The target is a bacterial membrane fusion protein biotin-lipoyl like domain-containing protein.

Target sequence: MKFNSWLALSMLLSGATLALDIYPQVSSTIVEIIPPGKQVSSGDVLVKLDDRQAQLTLQHLKAIGNIKQQAFDDALLVFDQTQELYDRMVASHRDLDIAKMARNAQKRELDAHNVLIKIQMIELEKYQIKSPISGVVKQTPDLRNATNIAIPKVLIVIE

Starting minibinder sequence: SADLLAMLLGLSPEQAREVERMPDDAQDEFVDARFAELEAQERAGGPGAPQQRAQNEELRELKRQFIELAVKPRFRERREAAERQ

The predicted pose of the binder on its target:
Amino acid sequence: MKFNSWLALSMLLSGATLALDIYPQVSSTIVEIIPPGKQVSSGDVLVKLDDRQAQLTLQHLKAIGNIKQQAFDDALLVFDQTQELYDRMVASHRDLDIAKMARNAQKRELDAHNVLIKIQMIELEKYQIKSPISGVVKQTPDLRNATNIAIPKVLIVIE
Amino acid sequence: SADLLAMLLGLSPEQAREVERMPDDAQDEFVDARFAELEAQERAGGPGAPQQRAQNEELRELKRQFIELAVKPRFRERREAAERQ
Repeated sequence: MKFNSWLALSMLLSGATLALDIYPQVSSTIVEIIPPGKQVSSGDVLVKLDDRQAQLTLQHLKAIGNIKQQAFDDALLVFDQTQELYDRMVASHRDLDIAKMARNAQKRELDAHNVLIKIQMIELEKYQIKSPISGVVKQTPDLRNATNIAIPKVLIVIE
Repeated sequence: SADLLAMLLGLSPEQAREVERMPDDAQDEFVDARFAELEAQERAGGPGAPQQRAQNEELRELKRQFIELAVKPRFRERREAAERQ
């Protein structure tokens, strides 16, 4: 019974090499690449791509995020103050509505910008290409002429 | 803005400006249709590794959130401003 299971698996594999093709998700320059013949585990870094521009983009988005956080904090303070004055019958309902709409607009801008930051953080993850499986690195690109990669070309083969 | 729309939806700057000139319901329909088209192209581009598929799904969800939070409200705001004139 166990011999039959091995025979069936062998027959499924006998006519082809089962391999996993690894593709880049971004176009960039290879900074570091694992040599062929190395054994890897799931999660091991196979390729590091040049992420300097993507890192600077993230730094820029975070700086803008700080500005938008301050703008929301200011609008929230104005709303809270206007609410207090409204409760004491010093500010009008219109005054409160204007402050509420300004607060809500700044909250929306901040929330949307935080989504952009998350998008860029995920984009940065693409600059380290990790193995999804354990296996042996069989093919890597020939870097003698160029280290730039283009999508959608096979980058690494793992078996 | 047109630059951000072009980046997220893979449009040329001229295409993005043309979308900004569309009537209200046409803008929303175009953005939804274009996003669905890009999702379909991404899935058709091959299975990829399981981790890459999970990452792509998370990215797709975040782009959808950004469109709903920032892009569609900005279209409505421009329409309302134009109607007051």

All structures and effects on binding described here come from computation, not experiment.

## Mutant 1: Gly45

With alanine in place of Gly45, the binder outperforms the starting design in silico. Glycine at this site in helix 3 has no stable contact with the target, while alanine just grazes the target's Pro152. That touch, or alanine's preference for helices, may contribute. This mutant becomes the template, the design on which further substitutions are made.

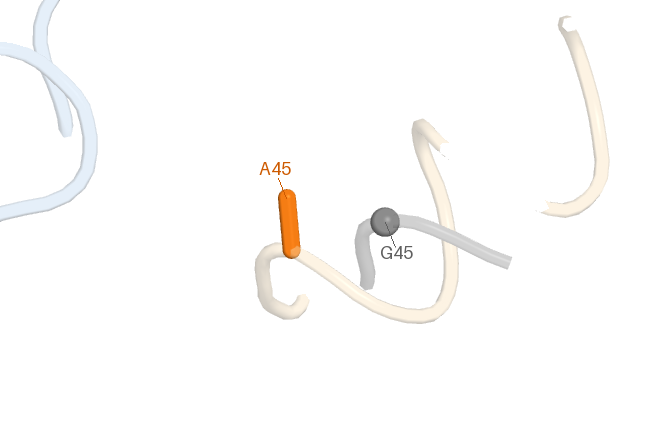
Alanine (orange) in place of Gly45 (gray), with no target residue (blue in the close-ups) near enough to be drawn. Here and below, any dashes link polar atoms that lie close in one sampled model; some don't hold up in repeat predictions, and the text doesn't count them.

## Mutant 2: Leu69

Arginine in place of Leu69 is predicted to be deleterious and is not kept. The leucine, in binder helix 4, rests against the target's Ala112. A long, charged side chain may suit that small nonpolar surface poorly, but the mutant cannot be placed reliably on the target, so its contacts are unknown.

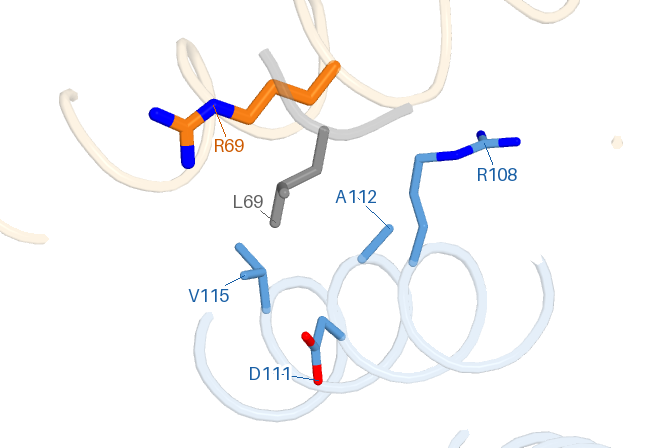
Arginine in place of Leu69, with target residues Arg108, Asp111, Ala112 and Val115.

## Mutant 3: Leu69

Serine in place of Leu69 also ranks lower, leaving the template unchanged. Again the modelled arrangement is uncertain. Since a small polar residue and a large charged one both lose ground, leucine's fit against the target's Ala112 probably matters.

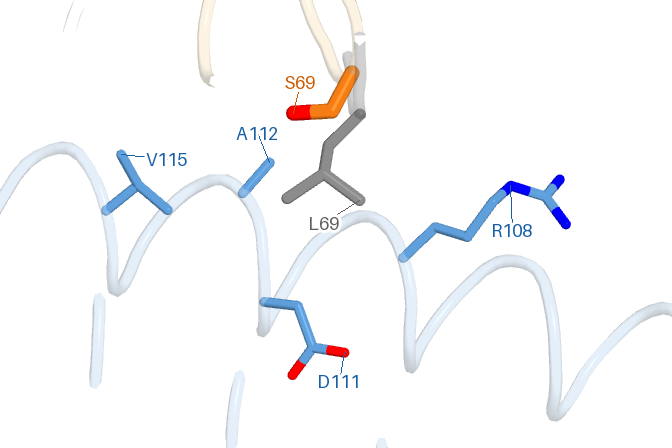
Serine in place of Leu69, with target residues Arg108, Asp111, Ala112 and Val115.

## Mutant 4: Glu58, Leu62 and Lys63

Lysine in place of Glu58, serine in place of Leu62 and phenylalanine in place of Lys63 together rank far lower, and none is retained. In the template, all three lie in helix 4: Glu58 meets the target's Ile122, Leu62 its Val115, Lys118 and Ile119, and Lys63 its Ile119. No dependable binding geometry emerges for the mutant. Loss of leucine's hydrophobic packing is a plausible cause, though the substitutions cannot be judged separately.

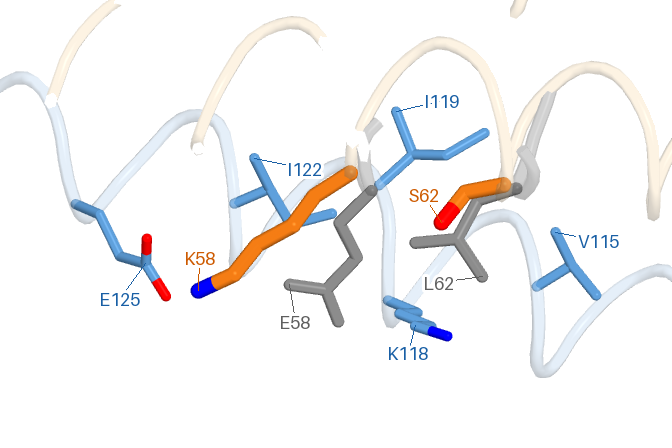
Serine in place of Leu62 and lysine in place of Glu58, with target residues Val115, Lys118, Ile119, Ile122 and Glu125.

## Mutant 5: Phe66

Valine in place of Phe66 is predicted to be beneficial and joins the template. From helix 4, phenylalanine contacts the target's Ala112 and Leu116. Valine keeps Leu116 and exchanges Ala112 for Val115, against which the binder's Gln65 stops packing. A compact nonpolar side chain may fit this stretch of target helix more comfortably than an aromatic ring.

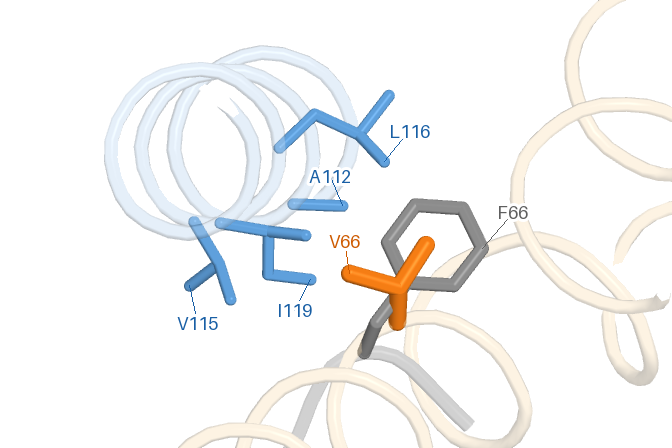
Valine in place of Phe66, with target residues Ala112, Val115, Leu116 and Ile119.

## Mutant 6: Leu59

Methionine in place of Leu59 is predicted to be neutral, so leucine stays. Either side chain reaches from helix 4 to the target's Ile119 and Ile122. The site appears to accept a branched or an unbranched hydrophobic residue of about this volume.

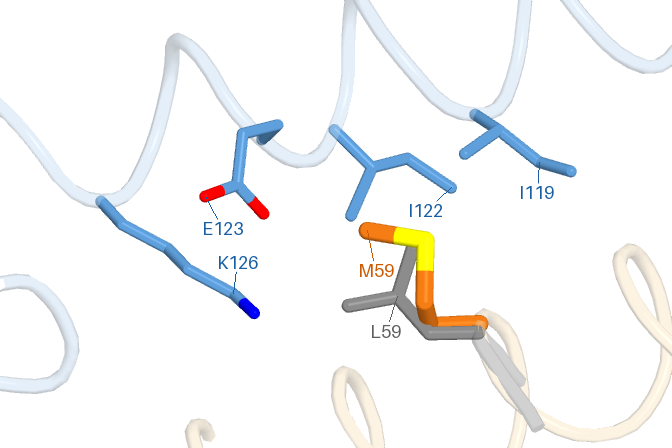
Methionine in place of Leu59, with target residues Ile119, Ile122, Glu123 and Lys126.

## Mutant 7: Gly48

With glutamine in place of Gly48, the mutant ranks far higher and becomes the template. Neither residue at this loop position holds a lasting contact with the target, but the binder's neighbouring Pro47 now settles against the target's Tyr23. The effect may therefore be indirect: replacing flexible glycine could favor a loop shape that presents the proline to the aromatic ring.

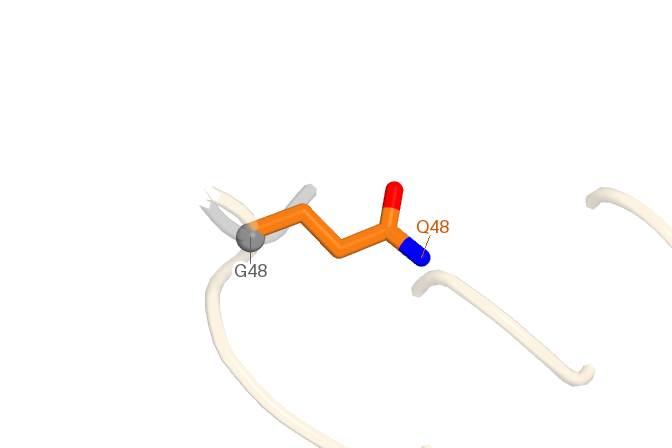
Glutamine in place of Gly48, with no target residue close enough to be drawn.

## Mutant 8: Met7, Gln51 and Arg74

Tryptophan in place of Met7, isoleucine in place of Gln51 and histidine in place of Arg74 together rank about level with the template and are not adopted. In helix 1, methionine brushes the target's Leu116, and tryptophan extends this faint contact to Ile119 and Gln120. Position 51 in helix 4 engages the target in neither form.

Further along that helix, Arg74 forms a salt bridge with the target's Glu109 but lies near its like-charged Lys68. Histidine hydrogen-bonds to Glu109 instead. The binder's Asn56 also gains a hydrogen bond to target Lys126, and its Lys63 meets target Ile119. Gains and losses may cancel, or each may be small.

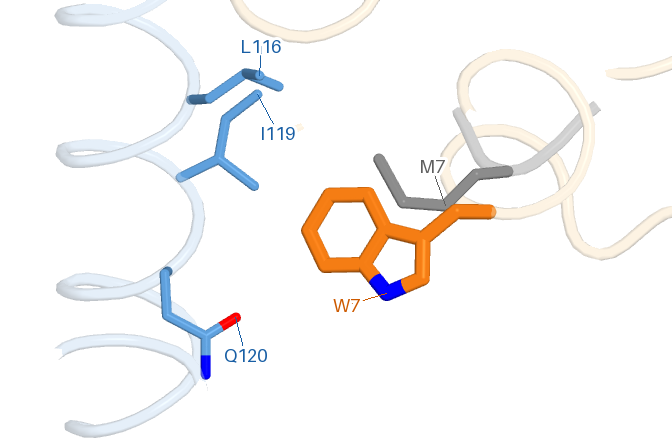
Tryptophan in place of Met7, with target residues Leu116, Ile119 and Gln120.

## Mutant 9: Glu77

Arginine in place of Glu77 performs much like the template in silico, and glutamate is retained. The charge reversal removes a salt bridge between helix 4 and the target's Arg108, with no persistent contact to replace it. That bridge seems to contribute little, as is common when water competes for charged groups.

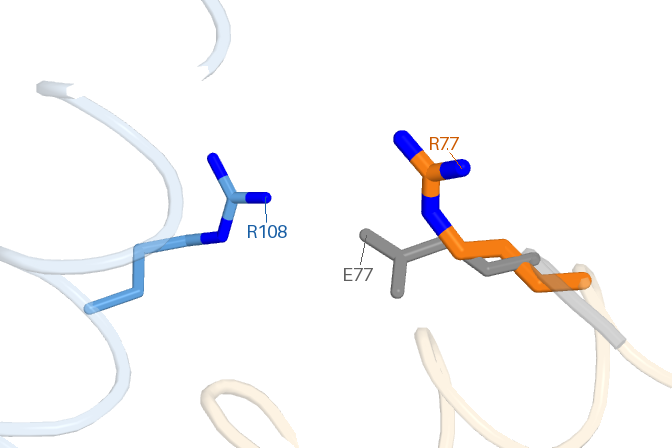
Arginine in place of Glu77, with target residue Arg108.

## Mutant 10: Gln52, Leu62 and Val66

The combination of aspartate in place of Gln52, tyrosine in place of Leu62 and alanine in place of Val66 is predicted to be strongly deleterious, and the template stands. All three sit in helix 4. Aspartate preserves the contact with the target's Gln25. Tyrosine keeps leucine's partners, Val115, Lys118 and Ile119, and adds Ile122, while alanine keeps Val115 but trades Leu116 for Ala112.

Elsewhere, the binder's Glu58 loses a salt bridge to target Lys118. Its Met7 gains packing against its own Leu61 and target Leu116, and its Asn56 hydrogen-bonds to target Lys126. New contacts thus do not ensure a higher rank. Crowding by tyrosine or sparse packing by alanine could be responsible, but neither is tested alone.

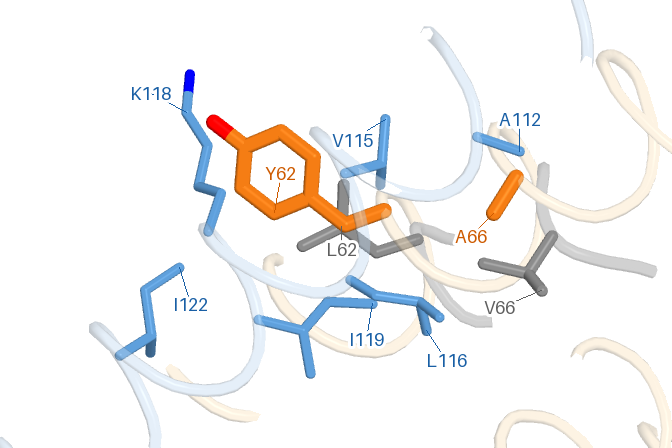
Tyrosine in place of Leu62 and alanine in place of Val66, with target residues Ala112, Val115, Leu116, Lys118, Ile119 and Ile122.

## Mutant 11: Leu4

The mutant with histidine in place of Leu4 underperforms in silico and is set aside. Leucine extends from helix 1 to the target's Leu116, whereas the more polar histidine finds no consistent partner on the target. This suggests that nonpolar packing from outside helix 4 also supports the interface.

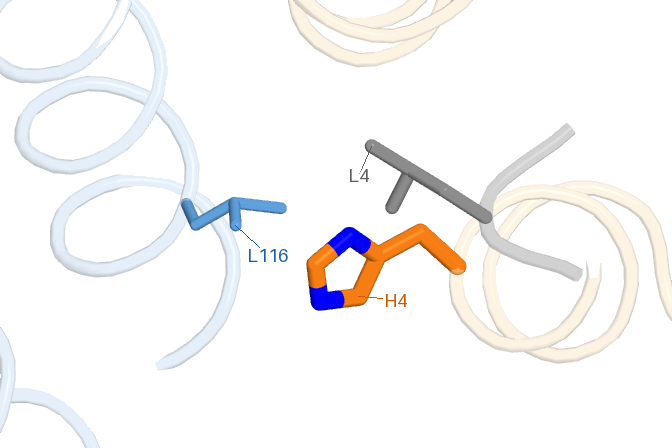
Histidine in place of Leu4, with target residue Leu116.

## Mutant 12: Leu69

Valine in place of Leu69 ranks far below the template, which keeps leucine. Here leucine lies against the target's Asp111 and Ala112, while valine only skims Arg108. The binder's Val66 also loses its contact with target Leu116. New hydrogen bonds from binder Asn56 to target Gln25 and Lys126, and packing of binder Lys63 against target Ile119, do not compensate. Taken with arginine and serine, the result suggests that position 69 needs leucine's reach and shape, and that hydrophobicity alone is insufficient.

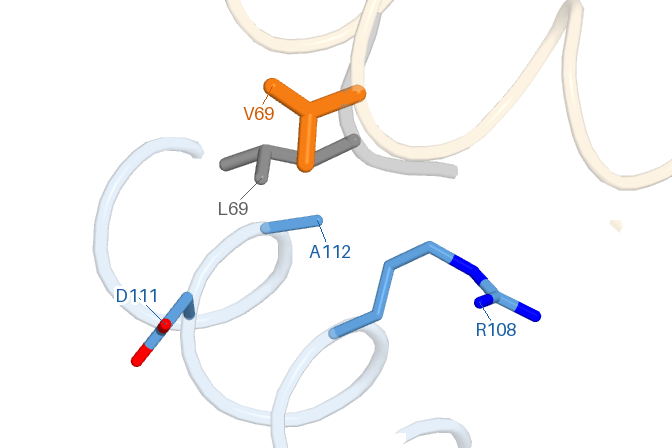
Valine in place of Leu69, with target residues Arg108, Asp111 and Ala112.

## Mutant 13: Gln55

Glutamate in place of Gln55 is predicted to be deleterious and is not carried forward. The glutamine, in helix 4, leans on the target's Ile122 and Lys126 and hydrogen-bonds to its Glu125. Glutamate retains only the Ile122 packing and brings a negative charge close to Glu125, while the binder's Glu58 loses contact with Ile122. Because the two side chains are nearly identical in shape, the likely cause is the exchange of a hydrogen-bond donor for a repelling charge.

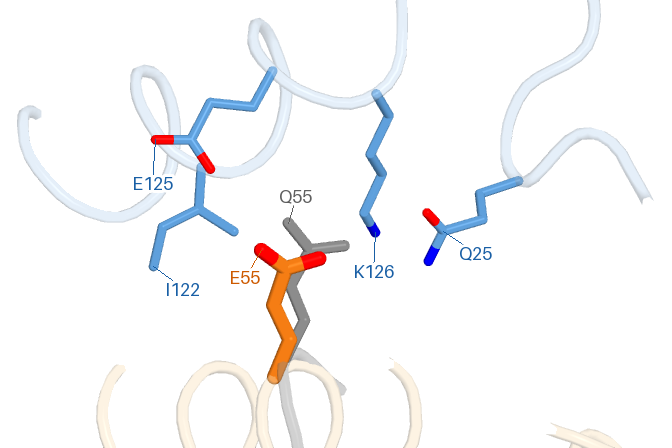
Glutamate in place of Gln55, with target residues Gln25, Ile122, Glu125 and Lys126.

## Mutant 14: Leu8, Ala45 and Gln65

With asparagine in place of Leu8, glycine in place of Ala45 and methionine in place of Gln65, the mutant greatly underperforms in silico and is dropped. Position 8 in helix 1 keeps a glancing contact with the target's Leu116 and adds one with Ile119. Position 45 loses its light touch on target Pro152, and position 65 in helix 4 still only brushes target Val115. These small changes do not explain so large a fall.

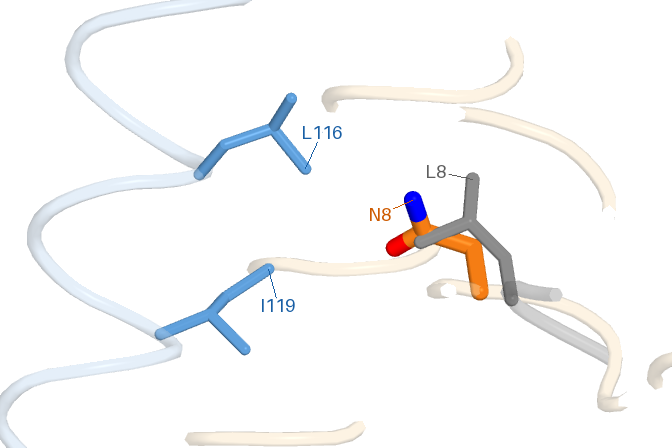
Asparagine in place of Leu8, with target residues Leu116 and Ile119.

## Mutant 15: Leu4

Valine in place of Leu4 is predicted to be neutral, and the template is unchanged. Valine maintains the packing against the target's Leu116, and the binder's Lys63 gains contact with target Ile119. Given histidine's lower rank, position 4 appears to need nonpolar character more than an exact length.

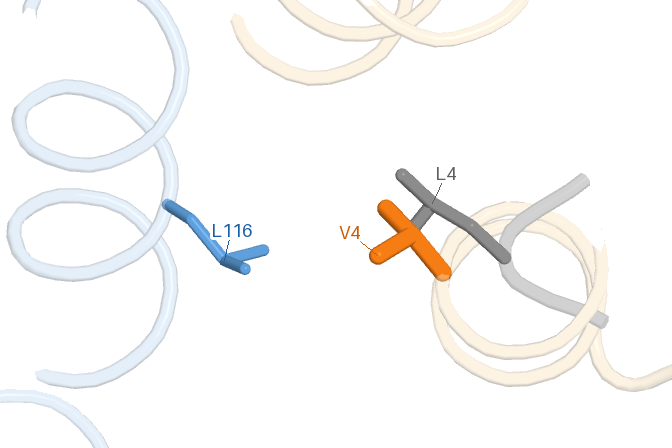
Valine in place of Leu4, with target residue Leu116.

## Mutant 16: Ala45, Ala49 and Glu68

Glycine in place of Ala45, threonine in place of Ala49 and arginine in place of Glu68 together outperform the template in silico, and all are kept. In the binder's loop, Ala49 has no sustained target contact in this template, whereas threonine rests on the target's Pro132. Glycine grazes target Tyr23 and Ile151 as well as Pro152, which alanine also touches. Position 68 in helix 4 has no regular target partner before or after.

The binder's Asn56 gains a hydrogen bond to target Lys126, and its Lys63 and Gln65 pack against target Ile119 and Val115, respectively. Threonine's contact may help, but no single substitution can be credited.

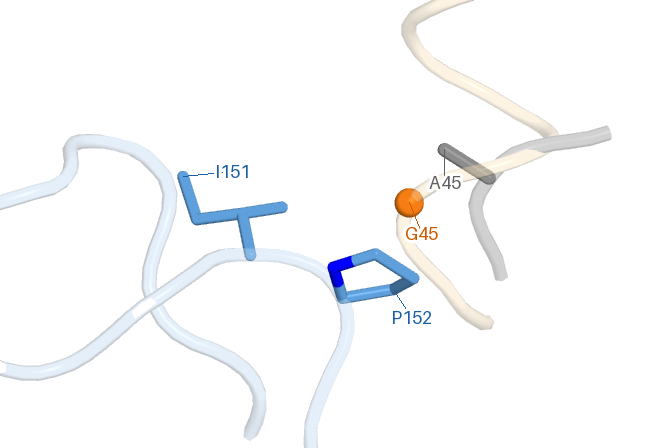
Glycine in place of Ala45, with target residues Ile151 and Pro152.

## The final design

Mutant 16 is the best design overall and ranks far higher than the start. It carries glutamine in place of Gly48, threonine in place of Ala49, valine in place of Phe66 and arginine in place of Glu68, with position 45 back to glycine.

Final sequence: SADLLAMLLGLSPEQAREVERMPDDAQDEFVDARFAELEAQERAGGPQTPQQRAQNEELRELKRQVIRLAVKPRFRERREAAERQ

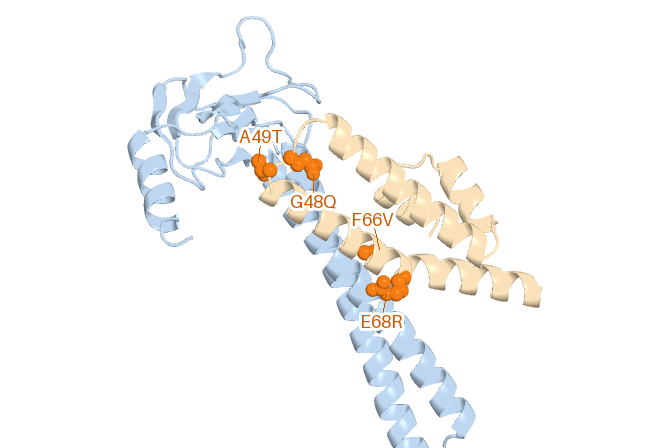
The final complex, with the target pale blue, the binder pale orange and side chains that differ from the start as orange spheres.

## What the target wants from a binder

The final interface is modelled with confidence, and the predictions favor an aliphatic face on binder helix 4, laid along the target helix from Asp111 to Ile122. Leu59, Leu62, Val66 and Leu69 form this face, supported by Leu4 from helix 1. Position 69 favors leucine over arginine, serine and especially valine, whereas position 66 favors valine over phenylalanine. Position 59 tolerates methionine, and position 4 tolerates valine but not histidine. Leu62 is prudent to keep, although its replacements appear only in combinations.

Among the binder's polar residues, the predictions favor neutral Gln55 opposite the target's Glu125, where a negative charge is best avoided. Asn56 adds hydrogen bonds, and Glu58, Arg74 and Glu77 add salt bridges, the last apparently dispensable. In the binder's loop, the favored arrangement has glutamine rather than glycine at position 48, with Pro47 against the target's Tyr23 and Thr49 against its Pro132.